# Mutating a nanobody against a Vulcanisaeta CoA-binding protein

The starting design is a nanobody that sits against a patch of helices and loops on a CoA-binding protein from Vulcanisaeta. All structures and outcomes here are computed predictions, and no binding was measured.

Target: MDPKLEVLFNPGTVALIGATLREGSVGAVITRTLLEKFKGEVYLVNPSYNELLGRKVYKSVLDVPGNVDLAIIVTPAPTVPRIMRECAMKGVRVAIIISGGFSETGGIWR

Starting nanobody: DVQLQASGGGSVQAGGSLRLSCVASQNILELNTMGWYRQVPGSQRERVALINGDYINYAGSVEGRFTISRDNAKNSIYLQMNNLKPEDSAVYYCRALRRNDYWGQGTQVTVSS

Predicted structure:
Amino acid sequence: MDPKLEVLFNPGTVALIGATLREGSVGAVITRTLLEKFKGEVYLVNPSYNELLGRKVYKSVLDVPGNVDLAIIVTPAPTVPRIMRECAMKGVRVAIIISGGFSETGGIWR
Amino acid sequence: DVQLQASGGGSVQAGGSLRLSCVASQNILELNTMGWYRQVPGSQRERVALINGDYINYAGSVEGRFTISRDNAKNSIYLQMNNLKPEDSAVYYCRALRRNDYWGQGTQVTVSS
């Protein structure tokens, strides 16, 4: 199996970029699901928070301790190029971008 | 077994400048993202500036005032800090990340009003 495909299916560490508990958001569903179901290390990343559900939240994937196997990106599309550069600088092995009807507060990124 | 030695800290009045240096004991700069974090007592370490090839990341609070650079021949990175403010006072740490996660010893920067 391609080593990148193995990381995709069997990551030891995951960074959730765009972690949130905002009602109705895809980010909230993924945040809760990862914290409840994923057995490896989960790092929450969102510059808007210091803590979610008692877990430390990092301002950037660059601030996460140790290596990151998989980044899950659930941020508005305009932010994705910068976040992908940060992931590359961090050495993230695989990134999944989940975009769609996700919008930031105030509609600035619409 | 890599050591990162930071130096160049000191005391300066607001508006002044300092240049920090960090020397790696081995040739690791091309394999890693290199950079600077800072910490005030009682707070977590805060990212200041990182460099990897042509990619540079600055914290918003220092952008336009600080410049990170590297010299691969000297296994060194630098942080030129201009227009310093009292809120820039901290212990500054050198870090290597991407392939590894190495931290240097800190160097104190103190900016007085």
């Amino acid at each position: 199996m391609d080593p990148k495909l193995e990381v995709l299916f069997n990551p030891g560490t995951v960074a959730l970029i765009g972690a949130t508990l905002r009602e109705g958001s895809v980010g909230a569903v993924i945040t809760r699901t990862l914290l409840e179901k994923f057995k490896g290390e989960v790092y929450l990343v969102n510059p808007s928070y210091n803590e979610l559900l008692g877990r430390k939240v990092y301002k950037s994937v660059l601030d996460v301790p140790g290596n990151v196997d998989l980044a899950i990106i659930v941020t508005p599309a305009p932010t994705v190029p910068r976040i992908m550069r940060e992931c590359a600088m961090k050495g993230v092995r695989v990134a999944i971008i989940i975009s769609g009807g996700f919008s930031e507060t105030g509609g600035i990124w619409r | 077994d890599v050591q990162l030695q930071a130096s160049g800290g000191g005391s300066v009045q607001a508006g002044g400048s300092l240049r920090l240096s960090c020397v790696a004991s081995q040739n690791i700069l091309e394999l890693n993202t290199m950079g600077w974090y800072r910490q005030v007592p009682g707070s977590q370490r805060e990212r200041v500036a990182l460099i990897n090839g042509d990619y540079i990341n600055y914290a918003g609070s220092v952008e336009g005032r600080f410049t990170i650079s590297r010299d691969n021949a000297k296994n060194s990175i630098y942080l030129q800090m201009n227009n310093l403010k009292p809120e820039d006072s901290a212990v500054y740490y050198c870090r290597a990340l991407r392939r590894n996660d190495y931290w240097g010893q800190g160097t104190q920067v103190t900016v007085s009003s």

Numbering runs sequentially along each chain, not by an antibody scheme. The binder's CDR1 and CDR2 meet target M89, CDR2 also covers target L62, and CDR3 reaches target G66 and K90. Framework R47 forms a salt bridge with target D63. Each variant mutates the incumbent, the best design so far.

## L50Y+R95T

Binder L50 (CDR2) rests on target L62, and R95 (CDR3) hydrogen-bonds to that residue's backbone. How does L50Y+R95T compare with the incumbent?

Result: It falls far short in predicted affinity. The model cannot place it reliably. Crowding at 50 or a lost bond at 95 could be responsible.

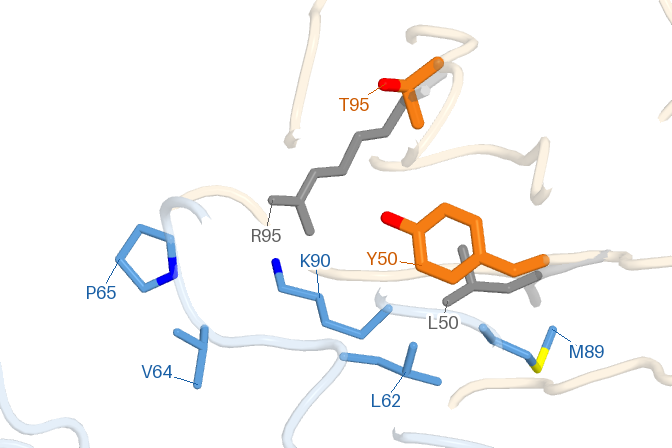
L50Y+R95T near target L62, M89 and K90, with old side chains gray, new ones orange and target residues blue. These views use one predicted model apiece and draw its polar contacts as dashes; the description keeps to bonds found in a majority of the models.

## T33P+N100R

Binder T33 (CDR1) touches target M89 and hydrogen-bonds to its backbone, while N100 (CDR3) has no steady contact. Is T33P+N100R likely to hurt?

Result: No, it should help, and it becomes the incumbent. P33 only grazes M89, and R100 brushes target P65 and G66. Binder N52 now bonds to M89's backbone, and Y37 trades target L62's backbone for D63. Neither mutation can be credited alone.

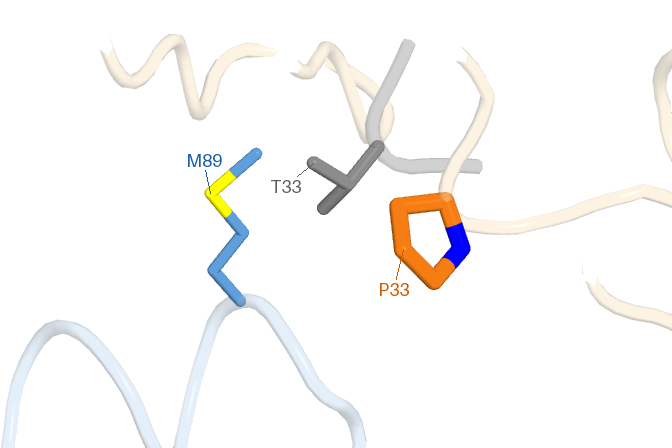
T33P beside target M89.

## L50I+D101A

Binder L50 contacts target L62 and M89. D101 (CDR3) lies against target P65, with a backbone-to-backbone hydrogen bond. Would L50I+D101A help or hurt?

Result: It is predicted to hurt badly, leaving no dependable pose. Isoleucine branches earlier than leucine and alanine removes a carboxylate, so either might disturb the fit.

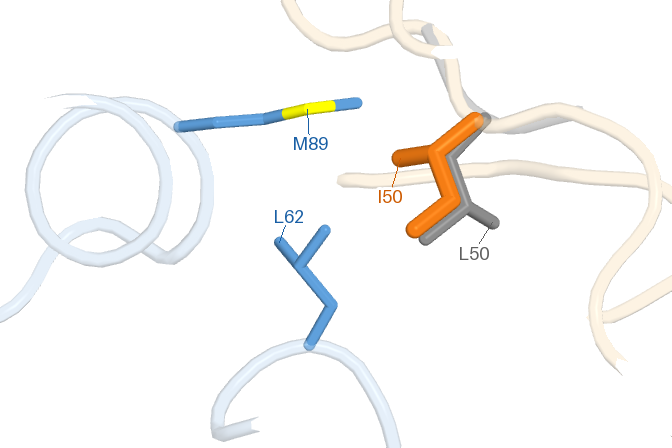
L50I overlaid on the incumbent's pose, near target L62 and M89.

## R99N+R100N

In CDR3, R99 shares a backbone hydrogen bond with target N67, and R100 skims target P65 and G66. How does R99N+R100N affect recognition?

Result: Predicted recognition suffers greatly, and no convincing complex emerges. These modest contacts hardly explain it, though the loop's shape or charge may matter.

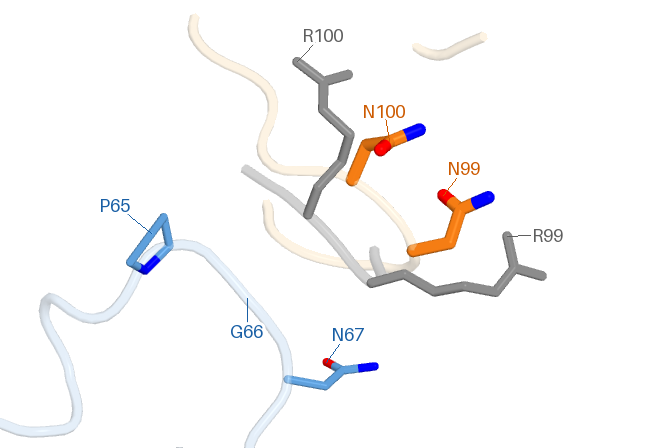
R99N+R100N overlaid on the incumbent's pose, near target P65, G66 and N67.

## R95K

Binder R95 now hydrogen-bonds to the backbones of target L62 and V64, close to the like-charged target K90. Does R95K bind better or worse?

Result: Far worse, the model predicts. K95 stays near K90 but loses both bonds, the pose shifts, and binder Y37 releases target D63. Arginine's branched tip can probably bridge backbone carbonyls that lysine's single amine cannot.

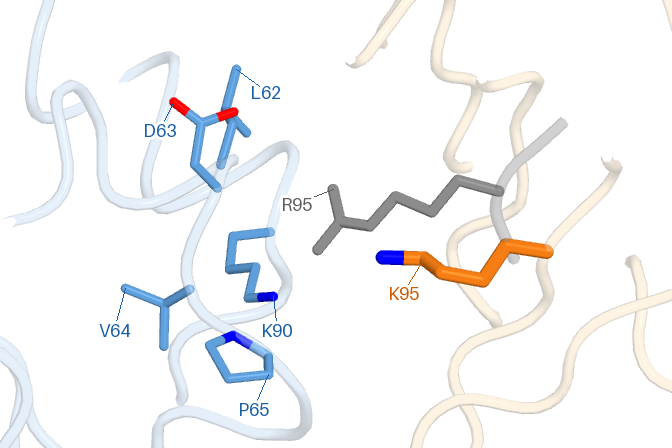
R95K near target L62, V64 and K90.

## E30D

Binder E30 (CDR1) has no steady target contact. What is the expected outcome of E30D?

Result: Binding is likely comparable, so the incumbent stays. D30 makes no steady contact either, which probably makes the shortening irrelevant.

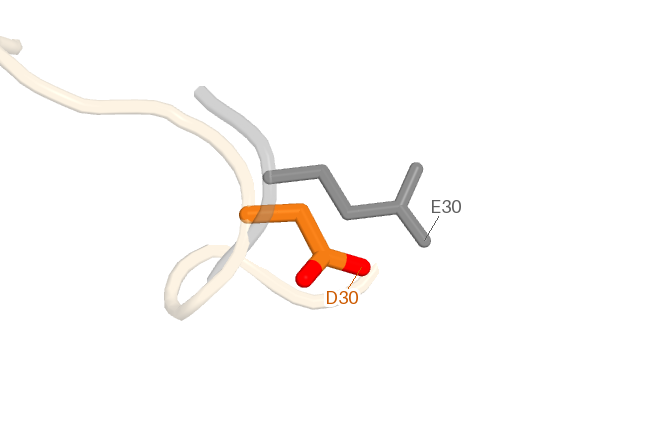
E30D, with no target residue close enough to draw.

## I56T

Binder I56 (CDR2) just brushes target M89. How does I56T compare with the incumbent?

Result: Its predicted affinity matches closely, and it is not kept. Threonine retains the faint contact, suggesting little depends on a hydrophobic side chain here.

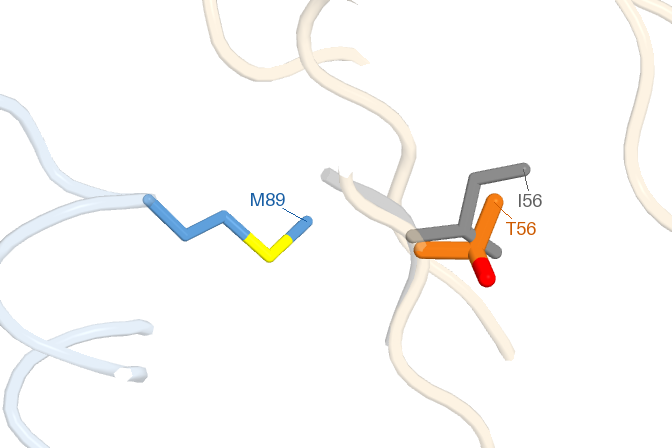
I56T beside target M89.

## L97T

Binder L97 (CDR3) leans on target G66 and K90. Is L97T likely to hurt?

Result: No, the interaction probably stays the same, and leucine remains. T97 keeps G66 but loses K90, so that second contact appears dispensable.

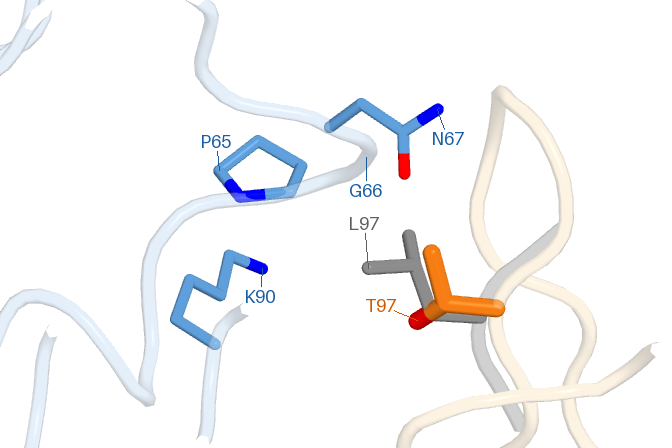
L97T near target G66 and K90.

## Y55M

Binder Y55 (CDR2) sits against target A88 and M89. Would Y55M help or hurt?

Result: It is predicted to help, and is carried forward. M55 touches the same residues, so the contacts do not explain the gain. A flexible nonpolar chain may fit this helical surface better than a rigid ring.

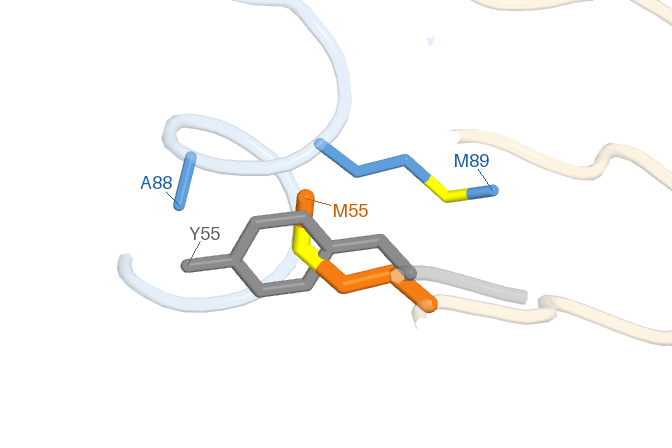
Y55M beside target A88 and M89.

## D101R

Binder D101 rests against target P65. What does D101R do to recognition?

Result: Modelled recognition deteriorates sharply. R101 finds no steady contact, binder R95 loses both backbone bonds, and Y37 loses its bond to target D63. The aspartate may help position R95, which another positive charge could repel.

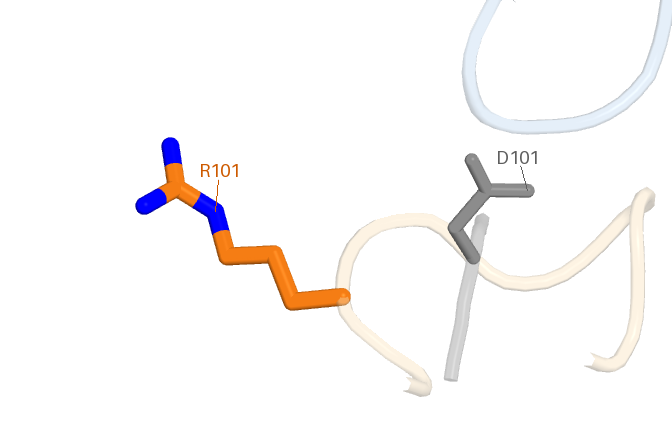
D101R, with the old binder overlaid on the new pose and no target residue close enough to draw.

## P33Y

Binder P33 makes only glancing contact with target M89. Does P33Y bind better or worse?

Result: Better, by prediction, making it the incumbent. Y33 hydrogen-bonds to target L62's backbone and lies against K90. Its reach and hydroxyl apparently outweigh the lost contacts of binder L50 with target M89 and binder R99 with target N67.

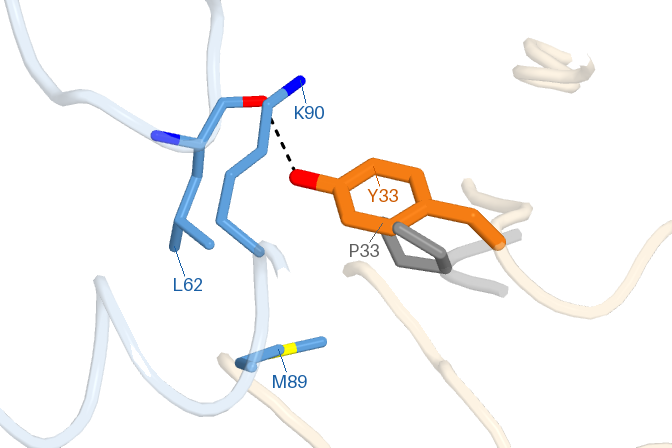
P33Y among target L62, M89 and K90.

## N52D+R99S

Binder N52 (CDR2) touches target M89 and hydrogen-bonds to its backbone. R99 lightly contacts target P65, G66 and N67. What should we expect from N52D+R99S?

Result: Binding is likely severely impaired, with no reliable placement. Aspartate lacks the amide that can donate to a carbonyl, but losing R99 may also contribute.

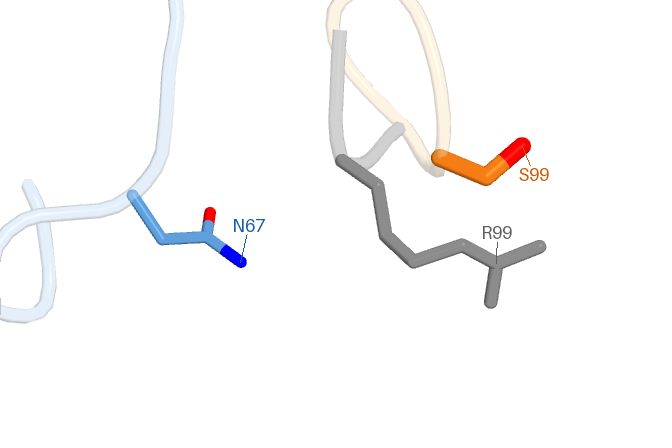
R99S overlaid on the incumbent's pose, near target N67.

## R95D+L97F

Binder R95 bonds to the backbones of target L62 and V64, and L97 touches target G66. How does R95D+L97F compare with the incumbent?

Result: Predicted affinity falls far below it. F97 adds target K90, and binder Y33 and Q44 gain hydrogen bonds. However, D95 has no steady contact, and binder Y37 and D101 lose their partners. Given R95K, losing arginine is the likelier cause.

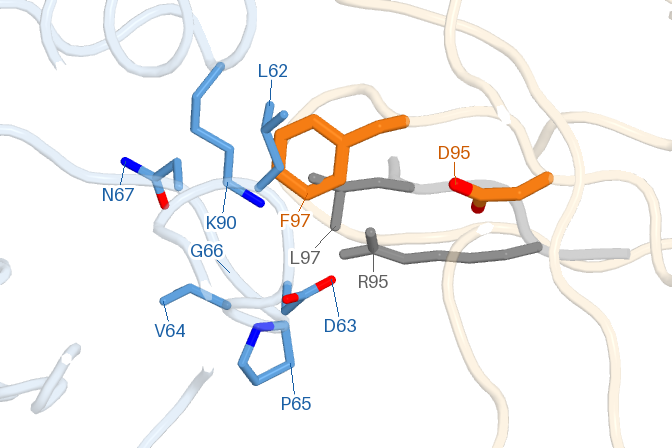
R95D+L97F near target L62, V64, G66 and K90.

## Y33H

Binder Y33 bonds to target L62's backbone and presses against K90. Is Y33H likely to hurt?

Result: Yes, it likely does. H33 only skims target L62, M89 and K90, and the hydrogen bond disappears. Histidine is probably too short to replace tyrosine.

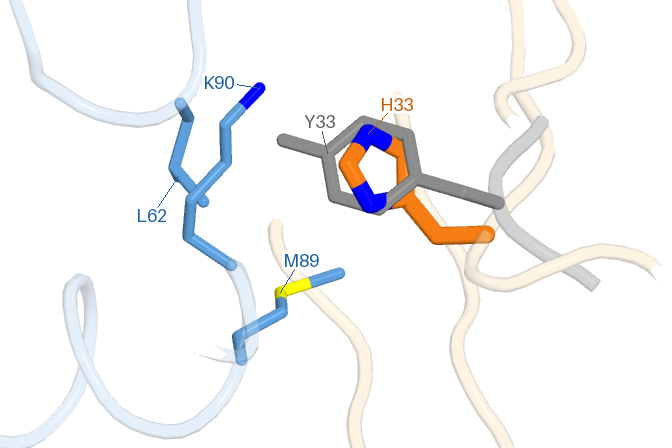
Y33H among target L62, M89 and K90.

## I56T with Y33 and M55 present

Binder I56 still grazes target M89. Would I56T help or hurt this incumbent?

Result: Neither, in the model, so isoleucine stays. T56 keeps the light touch, again suggesting a peripheral position.

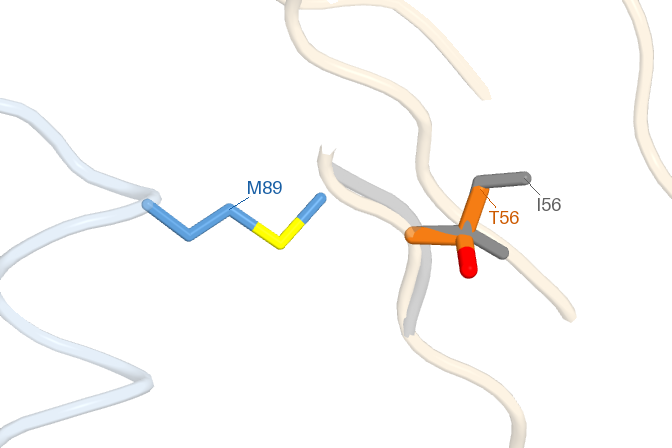
I56T next to target M89.

## L97E+D101R

Binder L97 contacts target G66, and D101 contacts target P65. How does L97E+D101R affect recognition?

Result: Predicted recognition drops steeply, and the pose becomes uncertain. D101R was very damaging alone and may account for this, leaving glutamate's effect unknown.

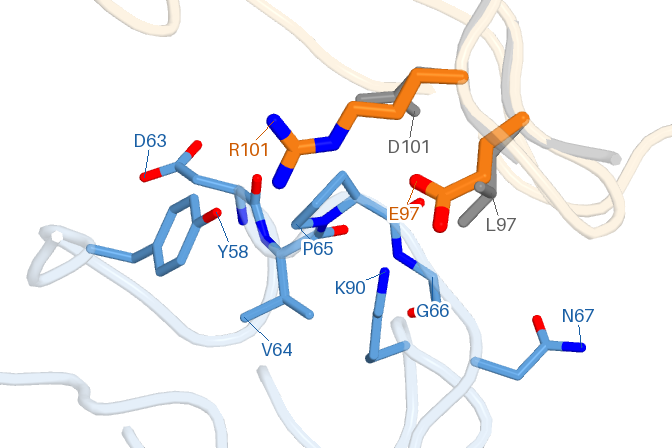
L97E+D101R overlaid on the incumbent's pose, near target P65, G66 and K90.

## The final design

The best design carries T33Y+Y55M+N100R. It has a confidently modelled interface and is predicted to bind far better than the start.

Final nanobody: DVQLQASGGGSVQAGGSLRLSCVASQNILELNYMGWYRQVPGSQRERVALINGDMINYAGSVEGRFTISRDNAKNSIYLQMNNLKPEDSAVYYCRALRRRDYWGQGTQVTVSS

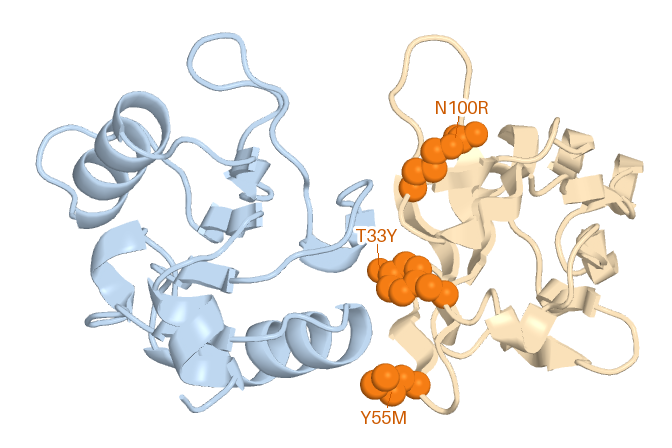
The final complex, with the target pale blue, the binder pale orange and side chains that differ from the start as orange spheres.

## What this target wants

The predictions favor hydrogen bonds to the target's backbone: binder R95 to L62 and V64, Y33 to L62, and N52 to M89. Binder Y37 and R47 hold target D63. Around these bonds, binder L50 and N57 cover target L62, M55 covers target M89, and D101 meets target P65.

They favor arginine at 95, tyrosine over proline or histidine at 33, and methionine over tyrosine at 55. Positions 30, 56 and 97 tolerate the single mutations tried. Avoid lysine at 95, despite its matching charge, and arginine at 101. Keeping L50, N52, R99 and R100 is prudent, although their replacements were tested only in pairs.